Scientist: The target is an ABC transporter domain-containing protein from the Terrabacteria group, possibly just one domain of it.

Target sequence: MREEEFFLSLKVTENLRLGGFSNNGAVKENMERVFDLFPILKKRAKNISGYLFGGEQQMLAIGRALMSDPKYLLFDEPSLGLAPKLVEQISELIVEINSQGVTVLLVEQNANMALKISSHGYIMETGNIVMDNPSEKLMQDKDVQEFYLGLNAEGTERKSFKDVKHYKRKKRWLS

Starting binder: MPGFASLSREEAKALLKKLEEILKKLGDKNVAVVPPRPKEEDGKAFVVLLFNQNEEERKIISKILKKS

Predicted starting complex, target first:
């Protein structure tokens, strides 16, 4: 948190350069790649990062991470607190980043949109992986639909996880 | 105590940190983490979603996640 406040006092370009610290010789190239992915960051390149809107700050955080030229990019709840339109934009960027050869892994609480575009999914419950399936299969699983996507058997009503009778039967996939 | 009471922010952070550490040992390239936006939230079930490059990579990641 306090580290994030420090980054907000820096210009967009300064933020990006710090992300590229381990790759000094590639900073210019990586910054151009980030600007291609996030044109708004190029437009705001000399602005103080704290004055960016929340969606722009999220794009900057992603851009800063990309400056290290990662093979693996790990997101901790990237959609948290973002408007639905912005979630869609971030999801599209993740697909583009992945298409460029970057392996991406997301931890999400609201998985509907990201599950539709990801390759494979893991459901965690009480600190354990309880399902390990292609995302396509997870989306079709009735238990997943009810417990993690907010659908009932009719697909029109949400039930609390505590009220769903078959939750206890789902524990059999823990073994 | 029901399974729905579910993952905490601390558990999610620990998972990603462990994954980052293991992947750095296995790979010849950097692992980068995009942290969450600053927010006060607690205890929910998580879905971990993978955009892999190939099946071999998926299998490696699956093994790492199941051991955590």
């Amino acid at each position: 948190m306090r580290e994030e406040e420090f980054f907000l006092s820096l210009k967009v370009t300064e933020n990006l350069r710090l992300g590229g610290f381990s790759n000094n010789g590639a900073v210019k190239e990586n910054m151009e790649r980030v600007f291609d992915l996030f044109p708004i960051l190029k437009k705001r390149a000399k602005n103080i990062s704290g004055y960016l809107f929340g969606g722009e700050q999220q794009m900057l955080a992603i851009g800063r991470a990309l400056m290290s030229d990662p093979k693996y990019l790990l997101f901790d709840e990237p959609s948290l607190g973002l408007a639905p339109k912005l979630v869609e934009q971030i999801s599209e960027l993740i697909v583009e980043i992945n298409s460029q050869g970057v392996t991406v892994l997301l931890v999400e609480q609201n998985a509907n949109m990201a599950l539709k575009i990801s390759s494979h999914g893991y459901i965690m419950e009480t600190g354990n992986i309880v399902m390990d399936n292609p995302s396509e299969k997870l989306m079709q699983d009735k238990d997943v639909q009810e417990f993690y996507l907010g659908l009932n058997a009719e697909g029109t009503e949400r039930k609390s996880f505590k009220d769903v009778k078959h939750y206890k039967r789902k524990k059999r996939w823990l073994s | 105590m029901p399974g729905f009471a579910s993952l905490s922010r601390e558990e999610a952070k620990a998972l990603l940190k462990k994954l980052e550490e293991i992947l750095k040992k296995l790979g010849d390239k950097n692992v980068a983490v995009v942290p969450p936006r600053p927010k006060e939230e607690d205890g929910k079930a998580f879905v971990v979603l993978l955009f892999n490059q190939n099946e071999e990579e998926r299998k490696i990641i699956s093994k790492i996640l199941k051991k955590s």

What is the site like?

Colleague: It consists of largely hydrophobic strands bordered by helices and loops. The structures here are models, and every effect on binding is a computed estimate that no experiment has checked.

Scientist: The first candidate is L23Y+F46I. Binder L23 rests on target Y72, while F46 contacts E77, V107 and Q109 and pairs its backbone with M124. What happens?

Colleague: Binding is predicted to weaken greatly. No reliable pose emerges, so contacts cannot tell us why.

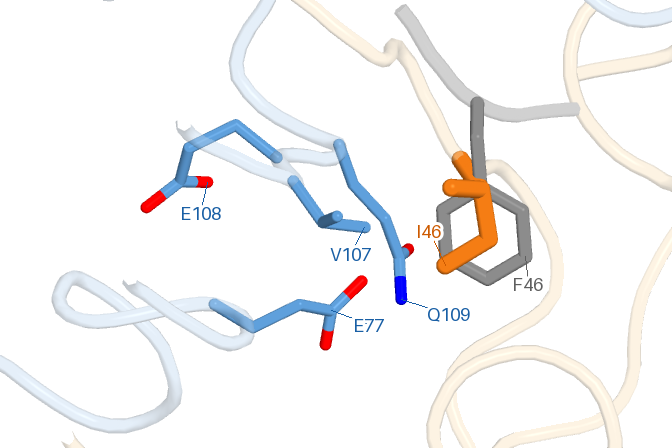
F46I near target E77, V107, E108 and Q109, with the old side chain gray, the new one orange and target residues blue. Dashes in these pictures mark polar contacts in a single prediction; some don't hold up in repeat predictions, and the text doesn't count them.

Scientist: What about P35L+F46W? Binder P35 only grazes target D76.

Colleague: That is predicted to be damaging. L35 brushes target Q58 and D76. W46 keeps V107 and Q109 but loses E77 and the M124 pairing, so the larger ring may fit poorly.

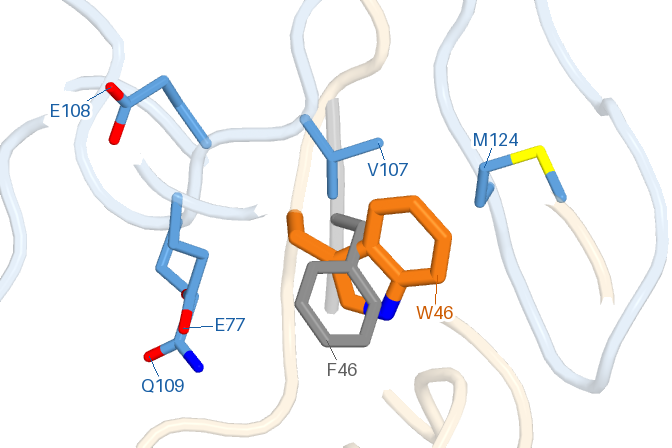
F46W with target E77, V107, E108, Q109 and M124.

Scientist: And K39L+F46I? Binder K39 hardly reaches target L80.

Colleague: The pair is predicted to be tolerated, leaving the running best in place. L39 packs against L80, perhaps compensating for I46, which only skims target V107 and E108. This casts suspicion on L23Y in the first candidate.

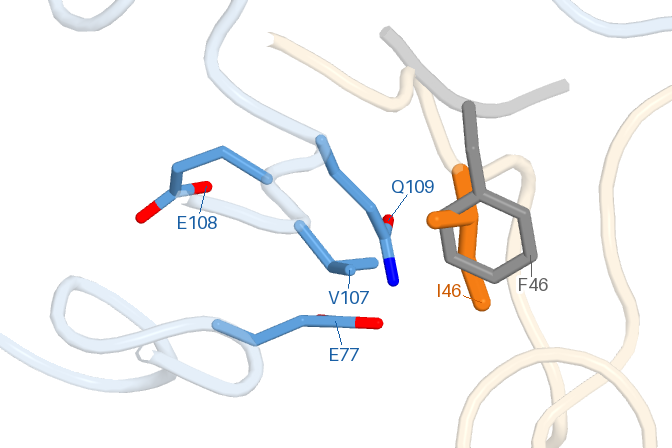
F46I beside target E77, V107, E108 and Q109.

Scientist: Next is L19Q+L49V. Binder L19 touches target L105; L49 pairs with L106 and also contacts A111, A114 and L115.

Colleague: Weaker binding is predicted. V49 keeps most of those neighbors, but Q19 leaves L105 and other contacts from its helix disappear. A polar amide probably suits this hydrophobic surface poorly.

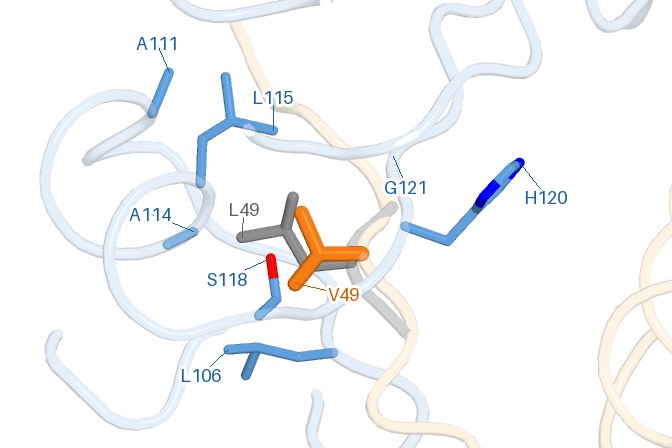
L49V among target L106, A111, A114, L115 and S118.

Scientist: How about L7R+L50R? Binder L7 lies on target M124 and T126; L50 pairs with S119 and H120 and leans on H120 and Y122.

Colleague: They are predicted to weaken binding, and the pose becomes uncertain. Burying either new charge could be costly.

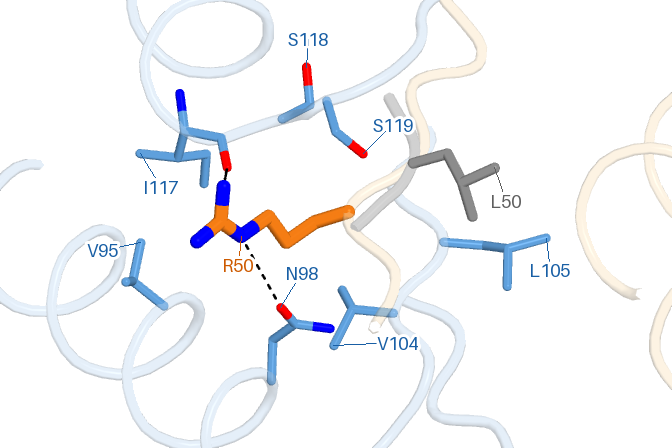
L50R near target V104, L105, I117, S118 and S119.

Scientist: Then V33I+E40V? Binder V33 sits on target L74, and E40 has no lasting contact.

Colleague: This is predicted to strengthen binding and becomes the running best. I33 stays on L74, V40 reaches target L80, and binder P38 meets target E4. Added hydrophobic packing is a plausible reason, though neither change is isolated.

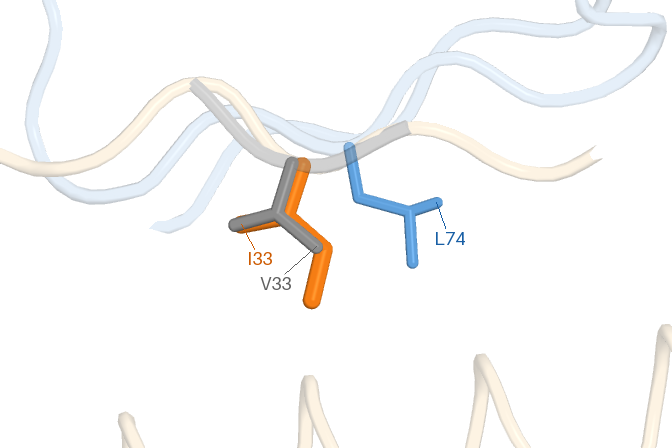
V33I against target L74.

Scientist: On that background, what of F4K+L49A? Binder F4 now lacks a steady partner, while L49 pairs with target L106 and touches A114 and L115.

Colleague: The pair is predicted to be advantageous, and both changes carry forward. K4 grazes target E125; A49 retains L106 and A114. New backbone bonds join binder S6 to target M124 and binder F46 to target E108. Alanine may let the strand settle, or lysine may suit an exposed position.

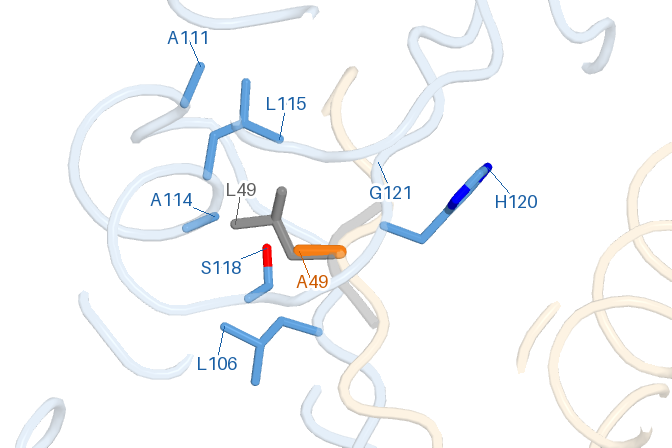
L49A with target L106, A111, A114 and L115.

Scientist: And N30R+A49I? Binder N30 touches target P70 and pairs with K71; A49 has those L106 and A114 contacts.

Colleague: Binding is predicted to weaken. R30 gains a salt bridge to target D69, but I49 moves to L105 and Y122 and pairs with H120 instead of L106. Binder E57 also loses target T103. The branched side chain may disturb the strand's alignment.

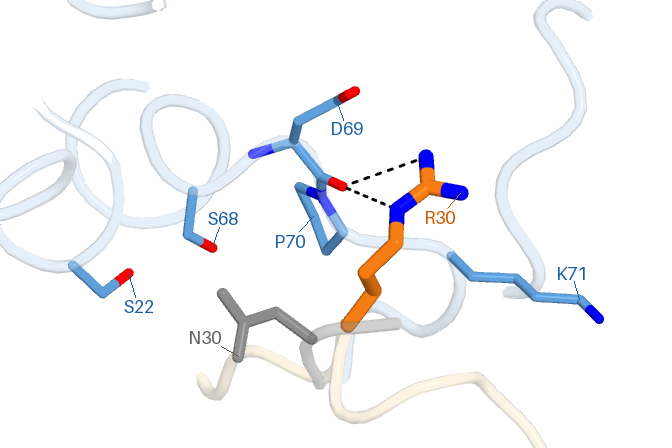
N30R beside target S68, D69, P70 and K71.

Scientist: What about E11Y+V31W? Binder E11 brushes target T126 and G127; V31 covers Y72 and L74.

Colleague: Predicted binding is about the same, so neither is kept. The pose shifts: Y11 packs on T126 and G127, while W31 retains only Y72. New packing seems offset by losses, including the salt bridge from binder R9 to target D76.

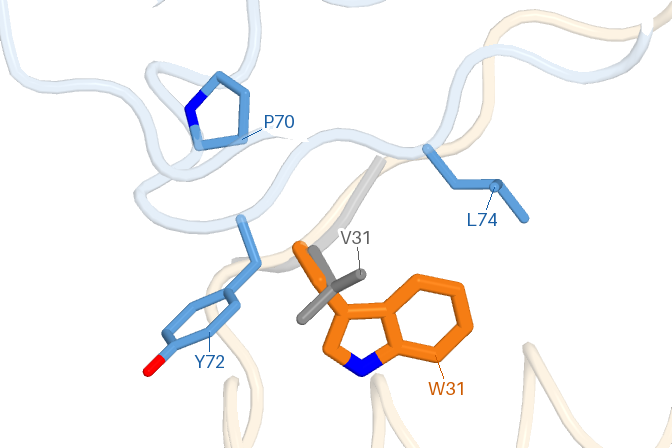
V31W with target P70, Y72 and L74.

Scientist: And E11F+L23A, with binder E11 again near target T126 and G127, and L23 on Y72?

Colleague: That combination is predicted to be damaging. F11 packs on target V107 and M124, and A23 still touches Y72. Binder S6 and L7 lose M124, as with E11Y, so that alone cannot explain it; alanine may also cover Y72 less well.

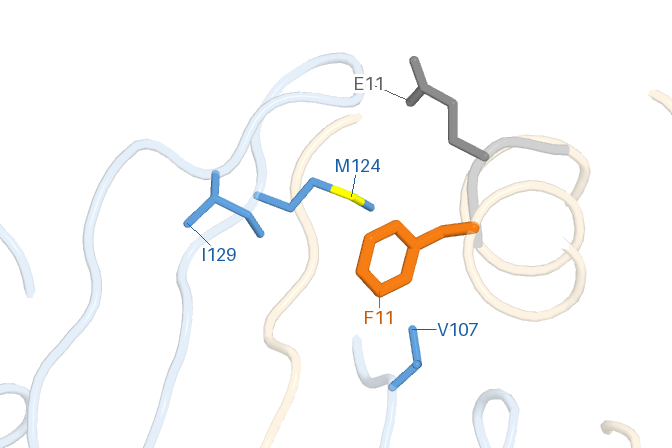
E11F near target V107, M124 and I129, with the old binder laid onto the new pose.

Scientist: Consider Q53I+S62K. Binder Q53 hydrogen-bonds to the backbone of target N98 and V102, and S62 to Y122.

Colleague: The prediction is weaker binding. I53 touches target T103, and K62 forms a salt bridge with D132, but the original hydrogen bonds vanish. The new contacts apparently do not repay that loss.

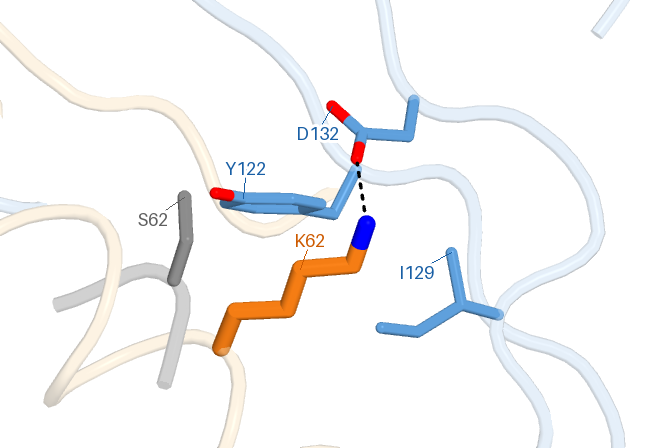
S62K with target Y122, I129 and D132.

Scientist: What about V34R+E57H? Binder V34 nestles among target A61, I62, L73 and F75 and pairs with L74 and D76. E57 touches Y72 and hydrogen-bonds to T103.

Colleague: These are predicted to be severely damaging, with no dependable pose. A long, charged arginine in that hydrophobic pocket is the likely problem, though H57 may contribute.

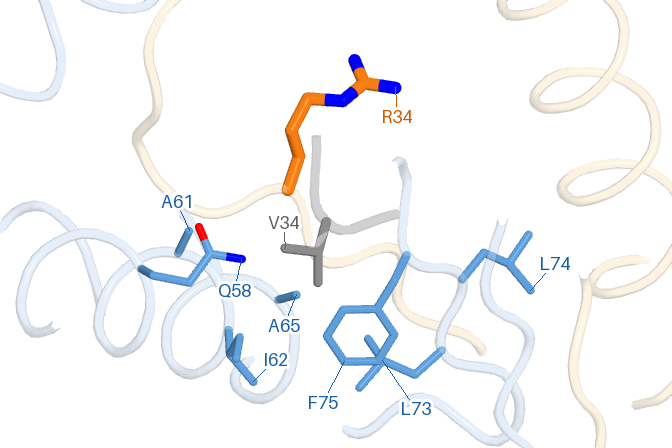
V34R among target A61, I62, L73 and F75, with the variant laid onto the earlier design's pose.

Scientist: And A5V+N52R? Binder A5 touches target Y148; N52 skims T103, S119 and H120.

Colleague: They are predicted to weaken binding. V5 trades Y148 for a backbone bond to target T126, and R52 only grazes S119. Binder S6 loses its M124 pairing, but the contacts give no clear cause.

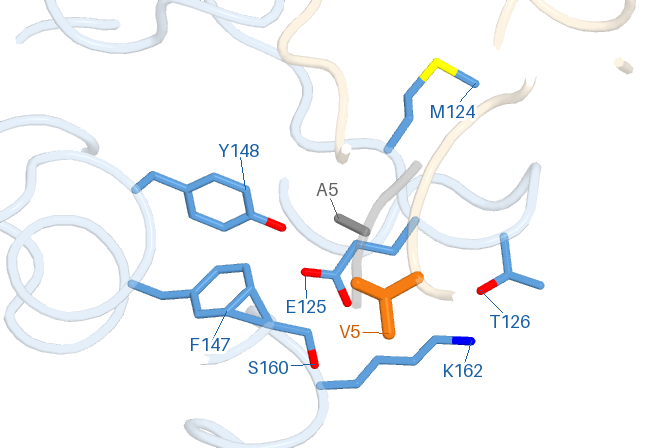
A5V near target M124, E125, T126 and Y148.

Scientist: How does G27T+F46Q fare? Binder G27 has no steady contact. F46 now pairs with target E108 and M124 and touches Q109, A111 and Y148.

Colleague: Stronger binding is predicted, making this the running best. T27 packs on target Y72, as binder K29 now does. Q46 keeps only E108 and Y148. Better coverage of Y72 may help, and position 46 appears not to need a ring.

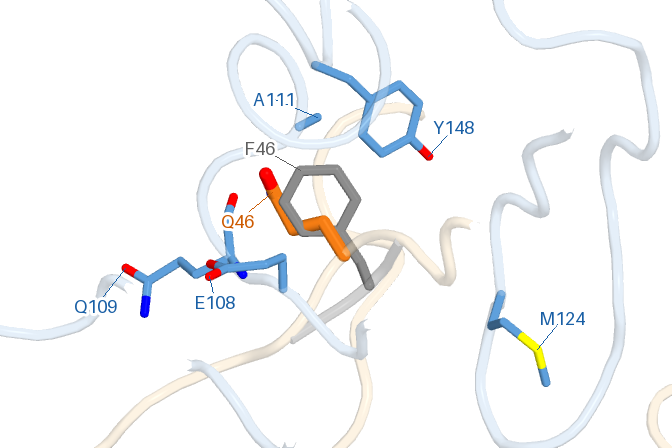
F46Q with target E108, Q109, A111, M124 and Y148.

Scientist: And L19F+F51W? Binder L19 touches target L74 and L105. F51 sits among I94, N98, V104, L106, I117 and S118.

Colleague: The pair is predicted to be damaging. W51 keeps its neighbors and adds a hydrogen bond to the I117 backbone, while F19 loses L74. Either larger side chain may fit less comfortably.

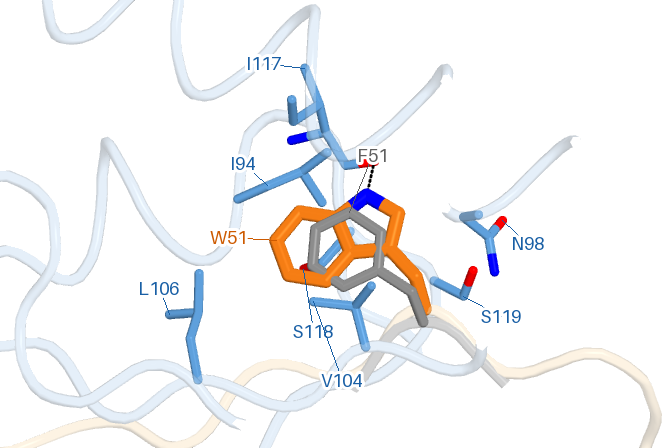
F51W among target I94, N98, V104, L106, I117 and S118.

Scientist: Which design is best overall?

Colleague: The one carrying F4K+G27T+V33I+E40V+F46Q+L49A. It has a confidently modeled interface and is predicted to bind far better than the start.

Final binder: MPGKASLSREEAKALLKKLEEILKKLTDKNVAIVPPRPKVEDGKAQVVALFNQNEEERKIISKILKKS

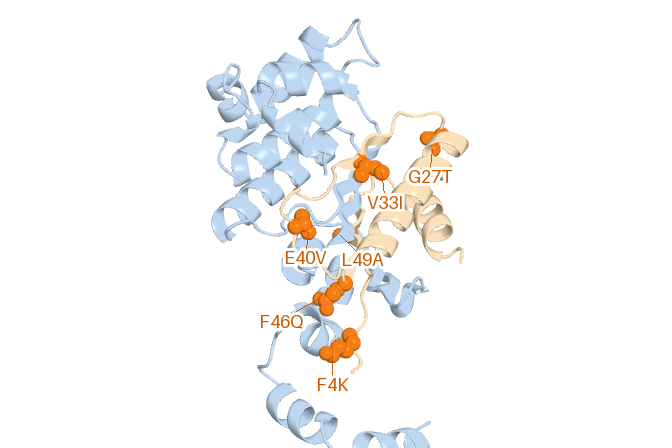
The final complex, with the target pale blue, the binder pale orange and side chains that differ from the start as orange spheres.

Scientist: So what does this target want?

Colleague: The predictions favor two binder strands paired with the target's backbone, one along Y72 to D76, the other between V104 to E108 and S119 to Y122. Binder V34 and F51 supply hydrophobic anchors, with a small alanine at 49 and glutamine acceptable at 46. Binder L19 and I33 cover target L74, L23 and T27 cover Y72, and V40 covers L80.

Around that core, they favor hydrogen bonds from binder Q53, E57 and S62, and salt bridges from binder R9 to target D76 and E77 and from binder K66 to target D132. They argue against charge or polarity at packed hydrophobic positions, extra bulk in already filled sites, and new salt bridges that come with lost hydrogen bonds. Since every change came in a pair, these individual preferences remain inferences.